# Reshaping a nanobody's interface with a helix-turn-helix regulator

The target is a helix-turn-helix transcriptional regulator from Alkalicoccobacillus.

Target sequence: MYQITEPETPFAQFLSQHEITQQRMANMCGVSRETVRRLCKEDREPSVRSARRIIITLQDMDYKVDFDTFWDL

Starting nanobody, numbered sequentially along the chain: QVQLQESGGGLVQAGGSLRLSCAASGSLSGISAMTWYRQAPGKQREWVATMYNNGTKSYASSVEGRFTLSRDNAKNTVYLQMNSLKPEDTAVYYCNLLKGTRSYWGQGTQVTVSS

Backbone model:
């Protein structure tokens, strides 16, 4: 049993679980590393442009994800 | 707060099946994902599978095709159906629930697969 209190988002968990670094995600989808970092740490929605780039990139890698996998509609 | 209770572990022969359950209770609004991890003695915790709130399912490559997630929303319970079990699946299986940016963990259930 672990006592862990650390901020974590479903996007951050996905990247960690699939061994995708924040830098690699940024490079692959053409958003800044800072954008990826914020989406991993903060309970905030991305801009429409950033979301499209991220989701399309992950889908091109054959992950079955959509916007509402990570962010509320 | 959120409480998680795993169940369904046990001893099974290689090639057999088990179904694990993770039942959640407490303040359950805002759940983003429920995840199974496992840990064998002396090894690091390993990701197994995640059910996202929208129903998306994701699996570690070592279990894909053998393990299946399902959910009973009326019971706030996620299930892990484990088929074609191998001795290397032997571990304590932990349920994790992500709510907002905070994780909650269950106490674990032992799965032992004999050869």
């Amino acid at each position: 049993m672990y006592q862990i209190t650390e901020p974590e988002t479903p996007f951050a968990q996905f990247l960690s679980q699939h061994e995708i670094t924040q830098q690699r995600m940024a490079n692959m989808c053409g958003v800044s590393r800072e954008t990826v970092r914020r989406l991993c740490k903060e309970d905030r929605e991305p801009s429409v442009r950033s979301a499209r780039r991220i989701i399309i990139t992950l889908q091109d890698m054959d992950y079955k994800v959509d916007f509402d996998t990570f962010w509320d509609l | 707060q959120v409480q998680l209770q795993e169940s369904g572990g046990g001893l099974v022969q290689a090639g057999g099946s088990l179904r694990l359950s993770c039942a959640a209770s407490g303040s359950l609004s805002g759940i983003s994902a429920m995840t199974w991890y496992r840990q064998a003695p002396g090894k690091q915790r390993e990701w197994v599978a995640t059910m996202y709130n929208n129903g998306t399912k994701s699996y570690a490559s070592s279990v894909e095709g053998r393990f299946t997630l399902s959910r009973d929303n009326a019971k706030n319970t996620v299930y892990l159906q484990m088929n074609s079990l191998k001795p290397e699946d032997t571990a304590v299986y932990y349920c994790n629930l992500l709510k907002g940016t905070r994780s909650y963990w269950g106490q674990g259930t032992q799965v032992t697969v004999s050869s």

Every structure and binding outcome here comes from computation rather than experiment.

## 1. I31S and S58D

The binder's Ile31, in CDR1, has no steady target contact, while Ser58, in CDR2, hydrogen-bonds to target His18. If the binder carried I31S and S58D, would it bind more strongly?

Yes, it is predicted to, and this variant becomes the baseline. Ser31 hydrogen-bonds to the backbone of target Phe70, and Asp58 keeps the His18 bond. The new hydroxyl may help, as may pairing a carboxylate with histidine, but their effects aren't separated.

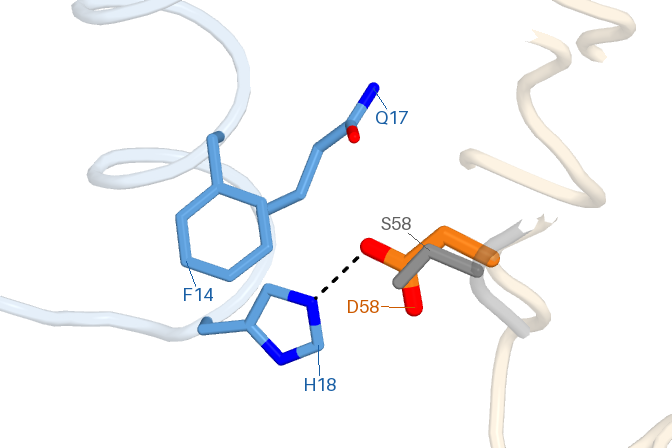
S58D beside target Phe14, Gln17 and His18, with the old side chain gray, the new one orange and target residues blue. Only one of the repeated predictions is pictured each time, with dashes for its possible hydrogen bonds; the text counts only contacts that most of the models share.

## 2. D58G and L98G

Binder Asp58 bonds to target His18, and Leu98, in CDR3, rests against target Glu8, Thr9, Pro10 and Gln13. Is replacing both with glycine enhancing, neutral or detrimental?

Strongly detrimental to predicted affinity. Gly58 loses His18, and Gly98 only grazes the target. Removing both side chains probably leaves gaps at two parts of the interface.

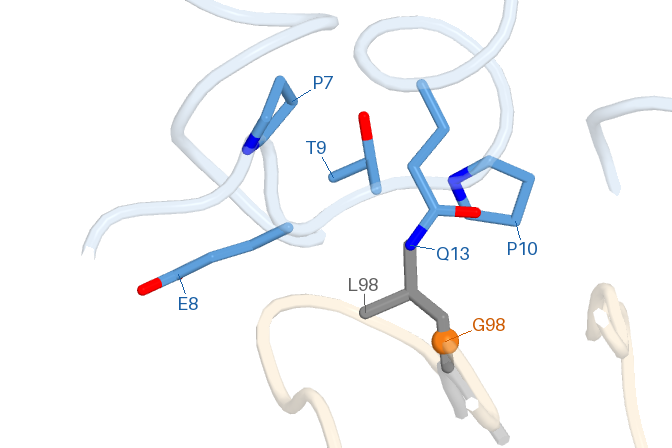
L98G beside target Pro7 to Pro10 and Gln13.

## 3. S31E and D58S

The binder's Ser31 bonds to the target's Phe70 backbone, and Asp58 to its His18. Suppose S31E and D58S were introduced: what would happen?

Binding would probably weaken a great deal. Ser58 still bonds to His18. Glu31 lies against target Trp71 and Asp72 but brings its negative charge close to Asp43, so repulsion may contribute.

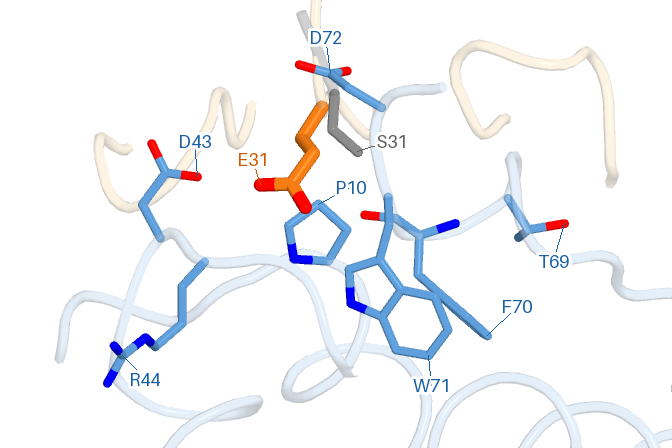
S31E with nearby target residues, including Asp43, Phe70, Trp71 and Asp72.

## 4. Y52I and N54Y

In CDR2, Tyr52 nestles against target Pro10, Phe14, Thr69 and Phe70, while Asn54 hydrogen-bonds to target Asp68 and Thr69. Do Y52I and N54Y improve the fit?

No, modelled binding worsens. The nanobody docks differently, with Ile52 against target Asn27 and Tyr54 making no steady contact. The original pair seems to help set its orientation.

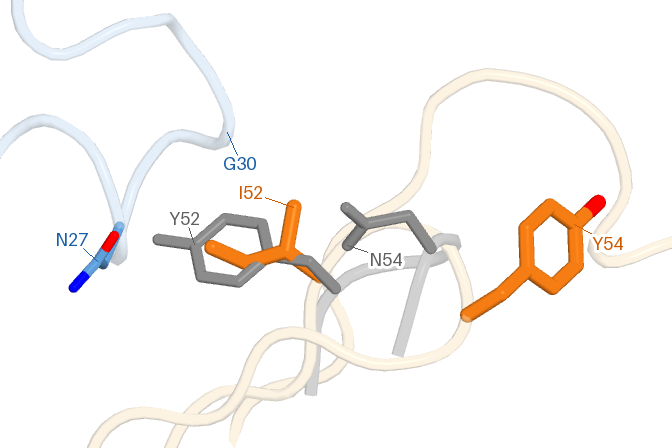
Y52I and N54Y near target Asn27 and Gly30, with the old binder laid onto the new pose.

## 5. D58N and G100R

Binder Asp58 bonds to target His18, while Gly100, in CDR3, only brushes target Glu8, Thr9, Pro10 and Asp43. What's the outcome of D58N with G100R?

A reduction in predicted binding. Arg100 forms a salt bridge with Asp43, and Asn58 bonds to both His18 and the target's Lys64 backbone, though binder Thr101 loses target Glu42. These mostly favorable-looking contacts don't readily explain the decline.

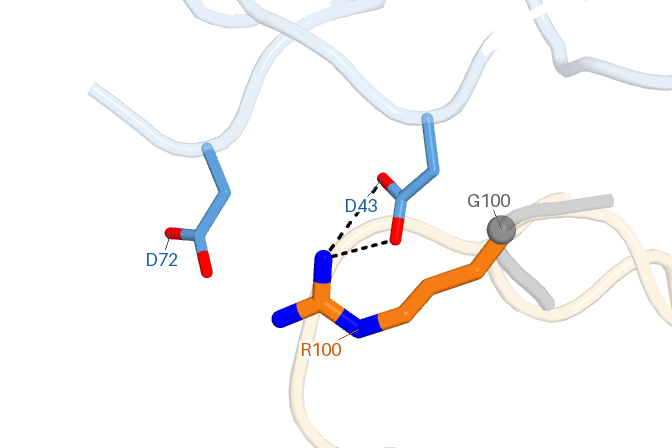
G100R beside target Asp43 and Asp72.

## 6. Y52L and D58Y

The ring of binder Tyr52 meets target Pro10, Phe14, Thr69 and Phe70, and binder Asp58 pairs with target His18. How should a variant with Y52L and D58Y rank against the baseline?

Far below it, by prediction. No reliable binding arrangement emerges, so the new contacts are unknown. Losing a ring at 52 while adding bulk at 58 may spoil the shape of CDR2's contact surface.

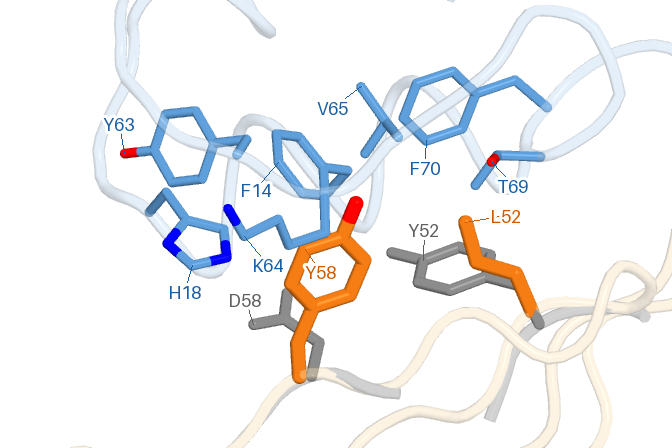
Y52L and D58Y laid onto the earlier pose, near target Phe14, His18, Thr69 and Phe70.

## 7. T50I and N54L

In CDR2, Thr50 hydrogen-bonds to target Gln17, and Asn54 to target Asp68 and Thr69. If the binder carried T50I and N54L, would binding get stronger?

No, it is expected to weaken sharply, and the nanobody cannot be placed with confidence. Neither hydrocarbon side chain can form hydrogen bonds, which plausibly leaves those polar target residues without partners.

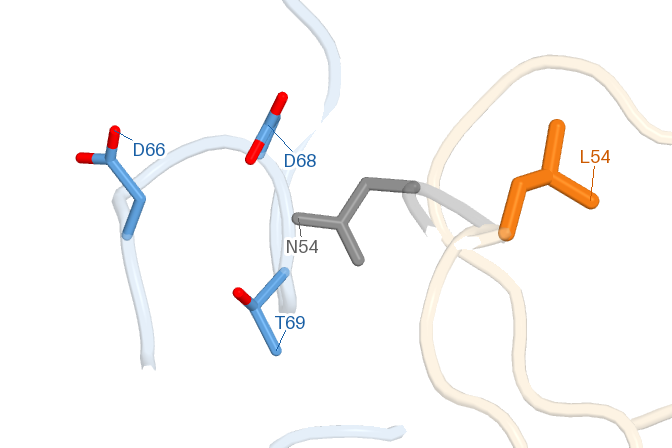
N54L beside target Asp66, Asp68 and Thr69.

## 8. D58E and L98V

D58E lengthens the binder's acid facing target His18. L98V shortens the side chain covering target Glu8, Thr9, Pro10 and Gln13. Would you call the pair enhancing, neutral or detrimental?

Detrimental, by a wide computed margin. Glu58 keeps the His18 bond and adds contact with target Phe14, while Val98 no longer reaches Gln13 and binder Thr101 loses Glu8. Side-chain length may matter here even when the chemistry is conserved.

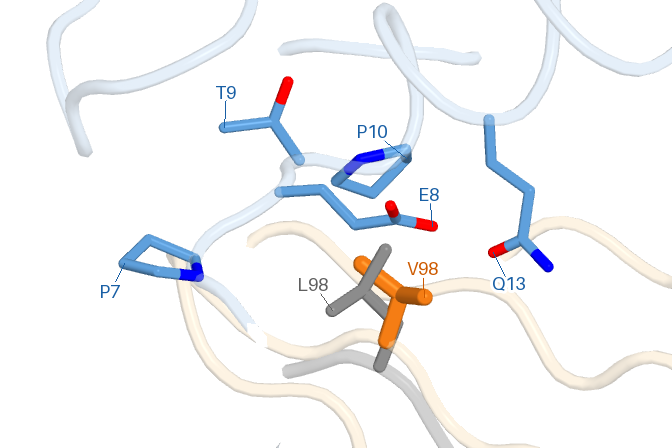
L98V with target Pro7 to Pro10 and Gln13.

## 9. Y52F and L98F

Binder Tyr52 touches target Pro10, Phe14, Thr69 and Phe70, and binder Leu98 touches target Glu8 to Pro10 and Gln13. Suppose both became phenylalanine: what would happen to binding?

It would likely become much weaker, and no dependable pose is found. The missing hydroxyl at 52 or the larger, rigid ring at 98 could be responsible, but there are no contacts to settle it.

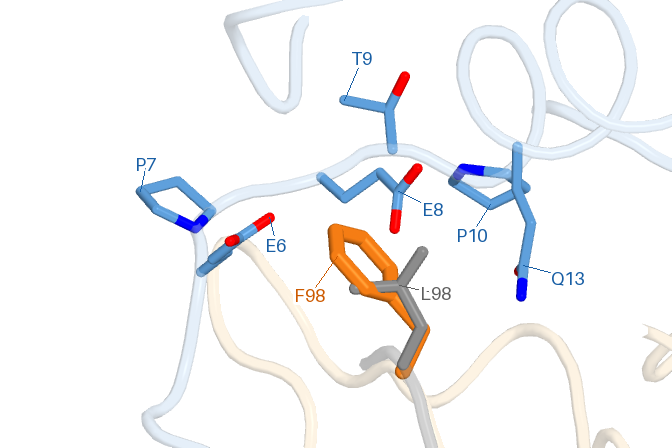
L98F beside target Glu6 to Pro10 and Gln13.

## 10. A33M and S103R

Ala33, in CDR1, sits against target Pro10, and Ser103, in CDR3, hydrogen-bonds to target Glu6. Do A33M and S103R improve complementarity?

No, predicted binding worsens. Met33 touches target Pro10 and Gln13, while Arg103 lies against Glu6 and bonds to Gln13 and the target's Pro7 backbone. However, binder Tyr52, Leu98 and Thr101 lose contact with target Phe70, Gln13 and Glu8, respectively. The longer side chains may gain their contacts by displacing others.

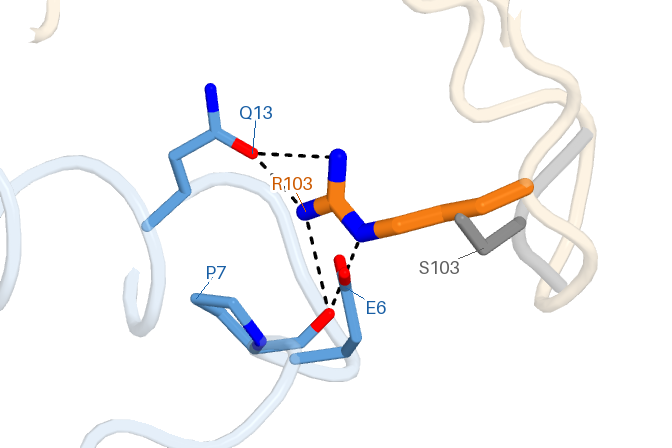
S103R beside target Glu6, Pro7 and Gln13.

## 11. A33P and T101D

Binder Ala33 touches target Pro10, while Thr101, in CDR3, lies among target Glu8, Glu42 and Asp43. What comes of A33P with T101D?

A large drop in predicted binding, with no trustworthy pose. In the baseline's orientation, Asp101 would face an acidic patch and probably be repelled. Proline could also distort the CDR1 backbone.

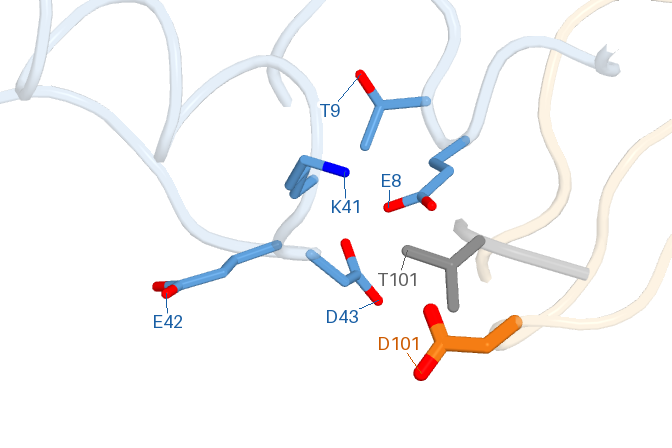
T101D laid onto the earlier pose, near target Glu8, Glu42 and Asp43.

## 12. D58N and T101L

Binder Asp58 bonds to target His18, and binder Thr101 contacts target Glu8, Glu42 and Asp43. Where does a variant with D58N and T101L rank?

Far below the baseline in computed binding. Asn58 bonds to the target's Lys64 backbone instead of His18, and Leu101 keeps Glu8 and Asp43 but loses Glu42. A greasy side chain may suit this charged patch poorly, and the lost histidine bond may add to the cost.

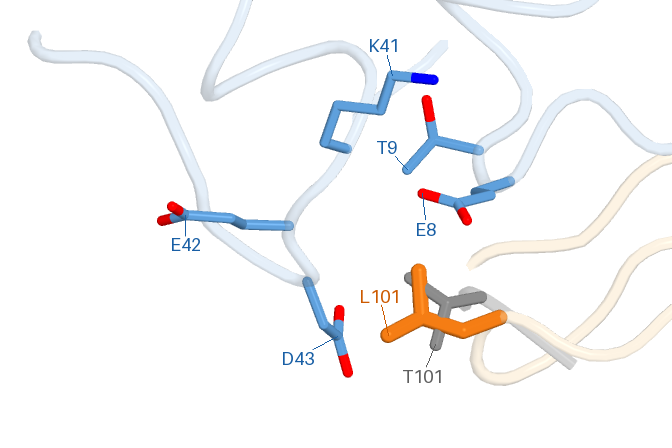
T101L among target residues including Glu8, Glu42 and Asp43.

## 13. S32N and T56L

Ser32, in CDR1, just skims target Pro10. Thr56, in CDR2, rests on target Thr69 and hydrogen-bonds to it. Would a binder carrying S32N and T56L hold on more tightly?

No, it is predicted to bind far more weakly. Asn32 remains marginal, while Leu56 leaves Thr69 for target Lys64. Other contacts shift too, with binder Tyr52 losing target Phe70 and binder Leu98 losing Pro10. The threonine's hydrogen bond may help keep the interface aligned.

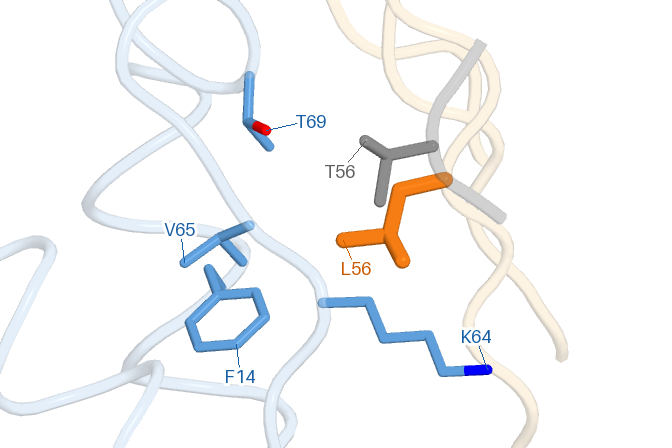
T56L beside target Phe14, Lys64, Val65 and Thr69.

## 14. S31L and Y52E

Binder Ser31 bonds to the target's Phe70 backbone, and binder Tyr52 lies against target Pro10, Phe14, Thr69 and Phe70. Are S31L and Y52E together enhancing, neutral or detrimental?

Severely detrimental in the prediction, which yields no convincing pose. Leucine cannot replace serine's hydrogen bond, and glutamate would put a charge against a largely nonpolar surface, so either could be costly.

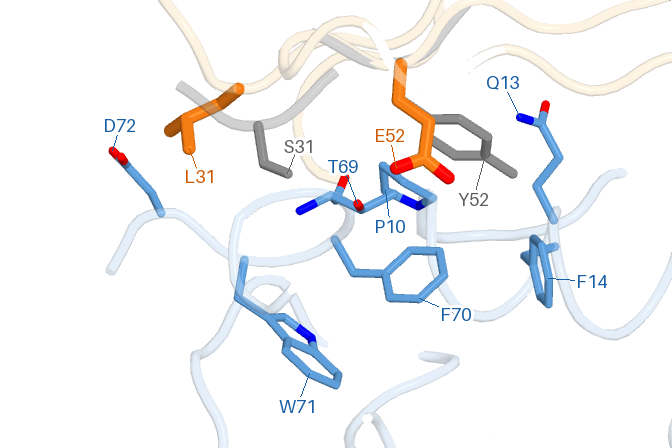
Y52E and S31L laid onto the earlier pose, near target Pro10, Phe14 and Thr69 to Asp72.

## 15. N53G and L98Q

Asn53, in CDR2, makes no lasting target contact, while binder Leu98 covers target Glu8, Thr9, Pro10 and Gln13. Suppose N53G and L98Q were introduced: how would binding respond?

It would likely improve, and both mutations join the baseline. Gln98 keeps leucine's contacts and adds hydrogen bonds to Gln13 and the Glu8 backbone. Binder Ser31 gains contact with target Trp71 and bonds to Asp72, although binder Tyr52 loses target Pro10 and Phe14.

Glutamine seems to fill the space while satisfying nearby polar groups. Gly53 has no steady contact but might let CDR2 settle differently, so neither mutation gets sole credit.

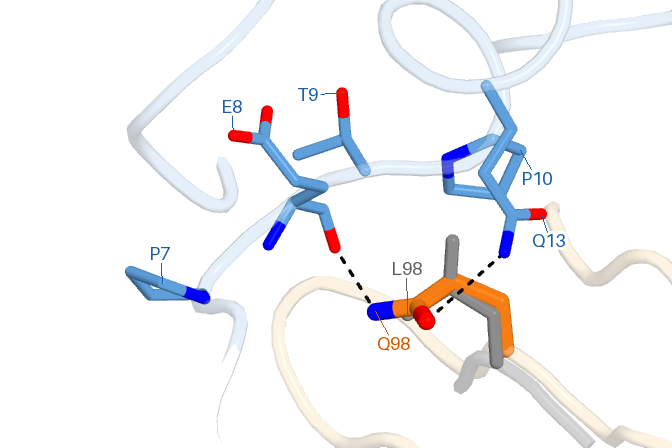
L98Q beside target Pro7 to Pro10 and Gln13.

## 16. D58S and Q98L

Binder Asp58 bonds to target His18, and binder Gln98 to target Gln13 and the Glu8 backbone. D58S and Q98L restore the starting residues. How does this variant rank against the baseline?

Far below it in predicted binding. Ser58 still bonds to His18, and Leu98 lies along target Pro7 to Pro10 and Gln13, but glutamine's hydrogen bonds are gone. Binder Ser31 also loses target Trp71, and binder Trp47 loses His18. This suggests that the amide at 98, the charge at 58 or both are useful.

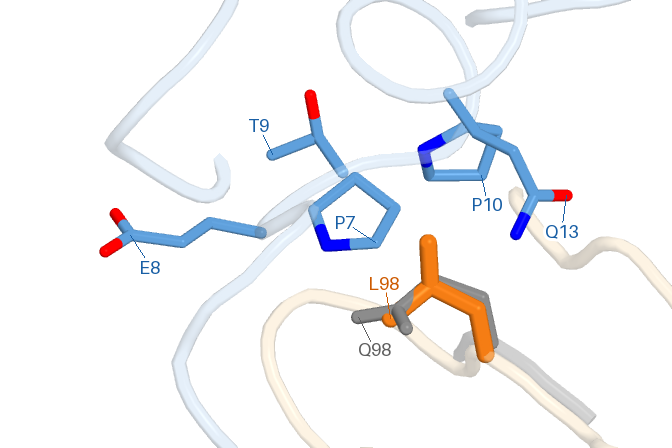
Q98L beside target Pro7 to Pro10 and Gln13.

## What this target wants

The best design carries I31S, N53G, S58D and L98Q. Its interface is modelled with confidence, and it is predicted to bind far better than the starting nanobody.

Final sequence: QVQLQESGGGLVQAGGSLRLSCAASGSLSGSSAMTWYRQAPGKQREWVATMYGNGTKDYASSVEGRFTLSRDNAKNTVYLQMNSLKPEDTAVYYCNLQKGTRSYWGQGTQVTVSS

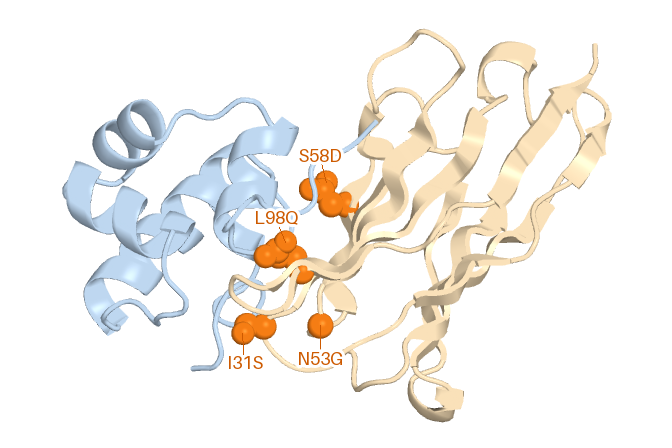
The whole final complex, with the target pale blue, the binder pale orange and side chains that differ from the start as orange spheres.

Because mutations come in pairs, preferences at single positions are inferences. In CDR1, the predictions favor a small polar serine at 31, beside target Trp71 and Asp72. In CDR2, they favor Tyr52 against target Thr69 and Phe70, Asn54 and Thr56 hydrogen-bonding to the target's Asp68–Thr69 stretch, and a short acid at 58 facing target His18. In CDR3, they favor glutamine at 98, which both packs and hydrogen-bonds around target Glu8 and Gln13, and a small neutral threonine at 101 beside target Glu42 and Asp43. The binder's framework residues Tyr37 and Trp47 add support at target Gln17.

The predictions disfavor acids at binder positions 31 and 101, near the target's own acids, and hydrophobic replacements for CDR2's hydrogen-bonding residues. Variants that replace Tyr52, or put glycine, valine or phenylalanine at 98, also fare poorly. The modelled interface favors side chains that fit the available space and give the target's polar groups a partner.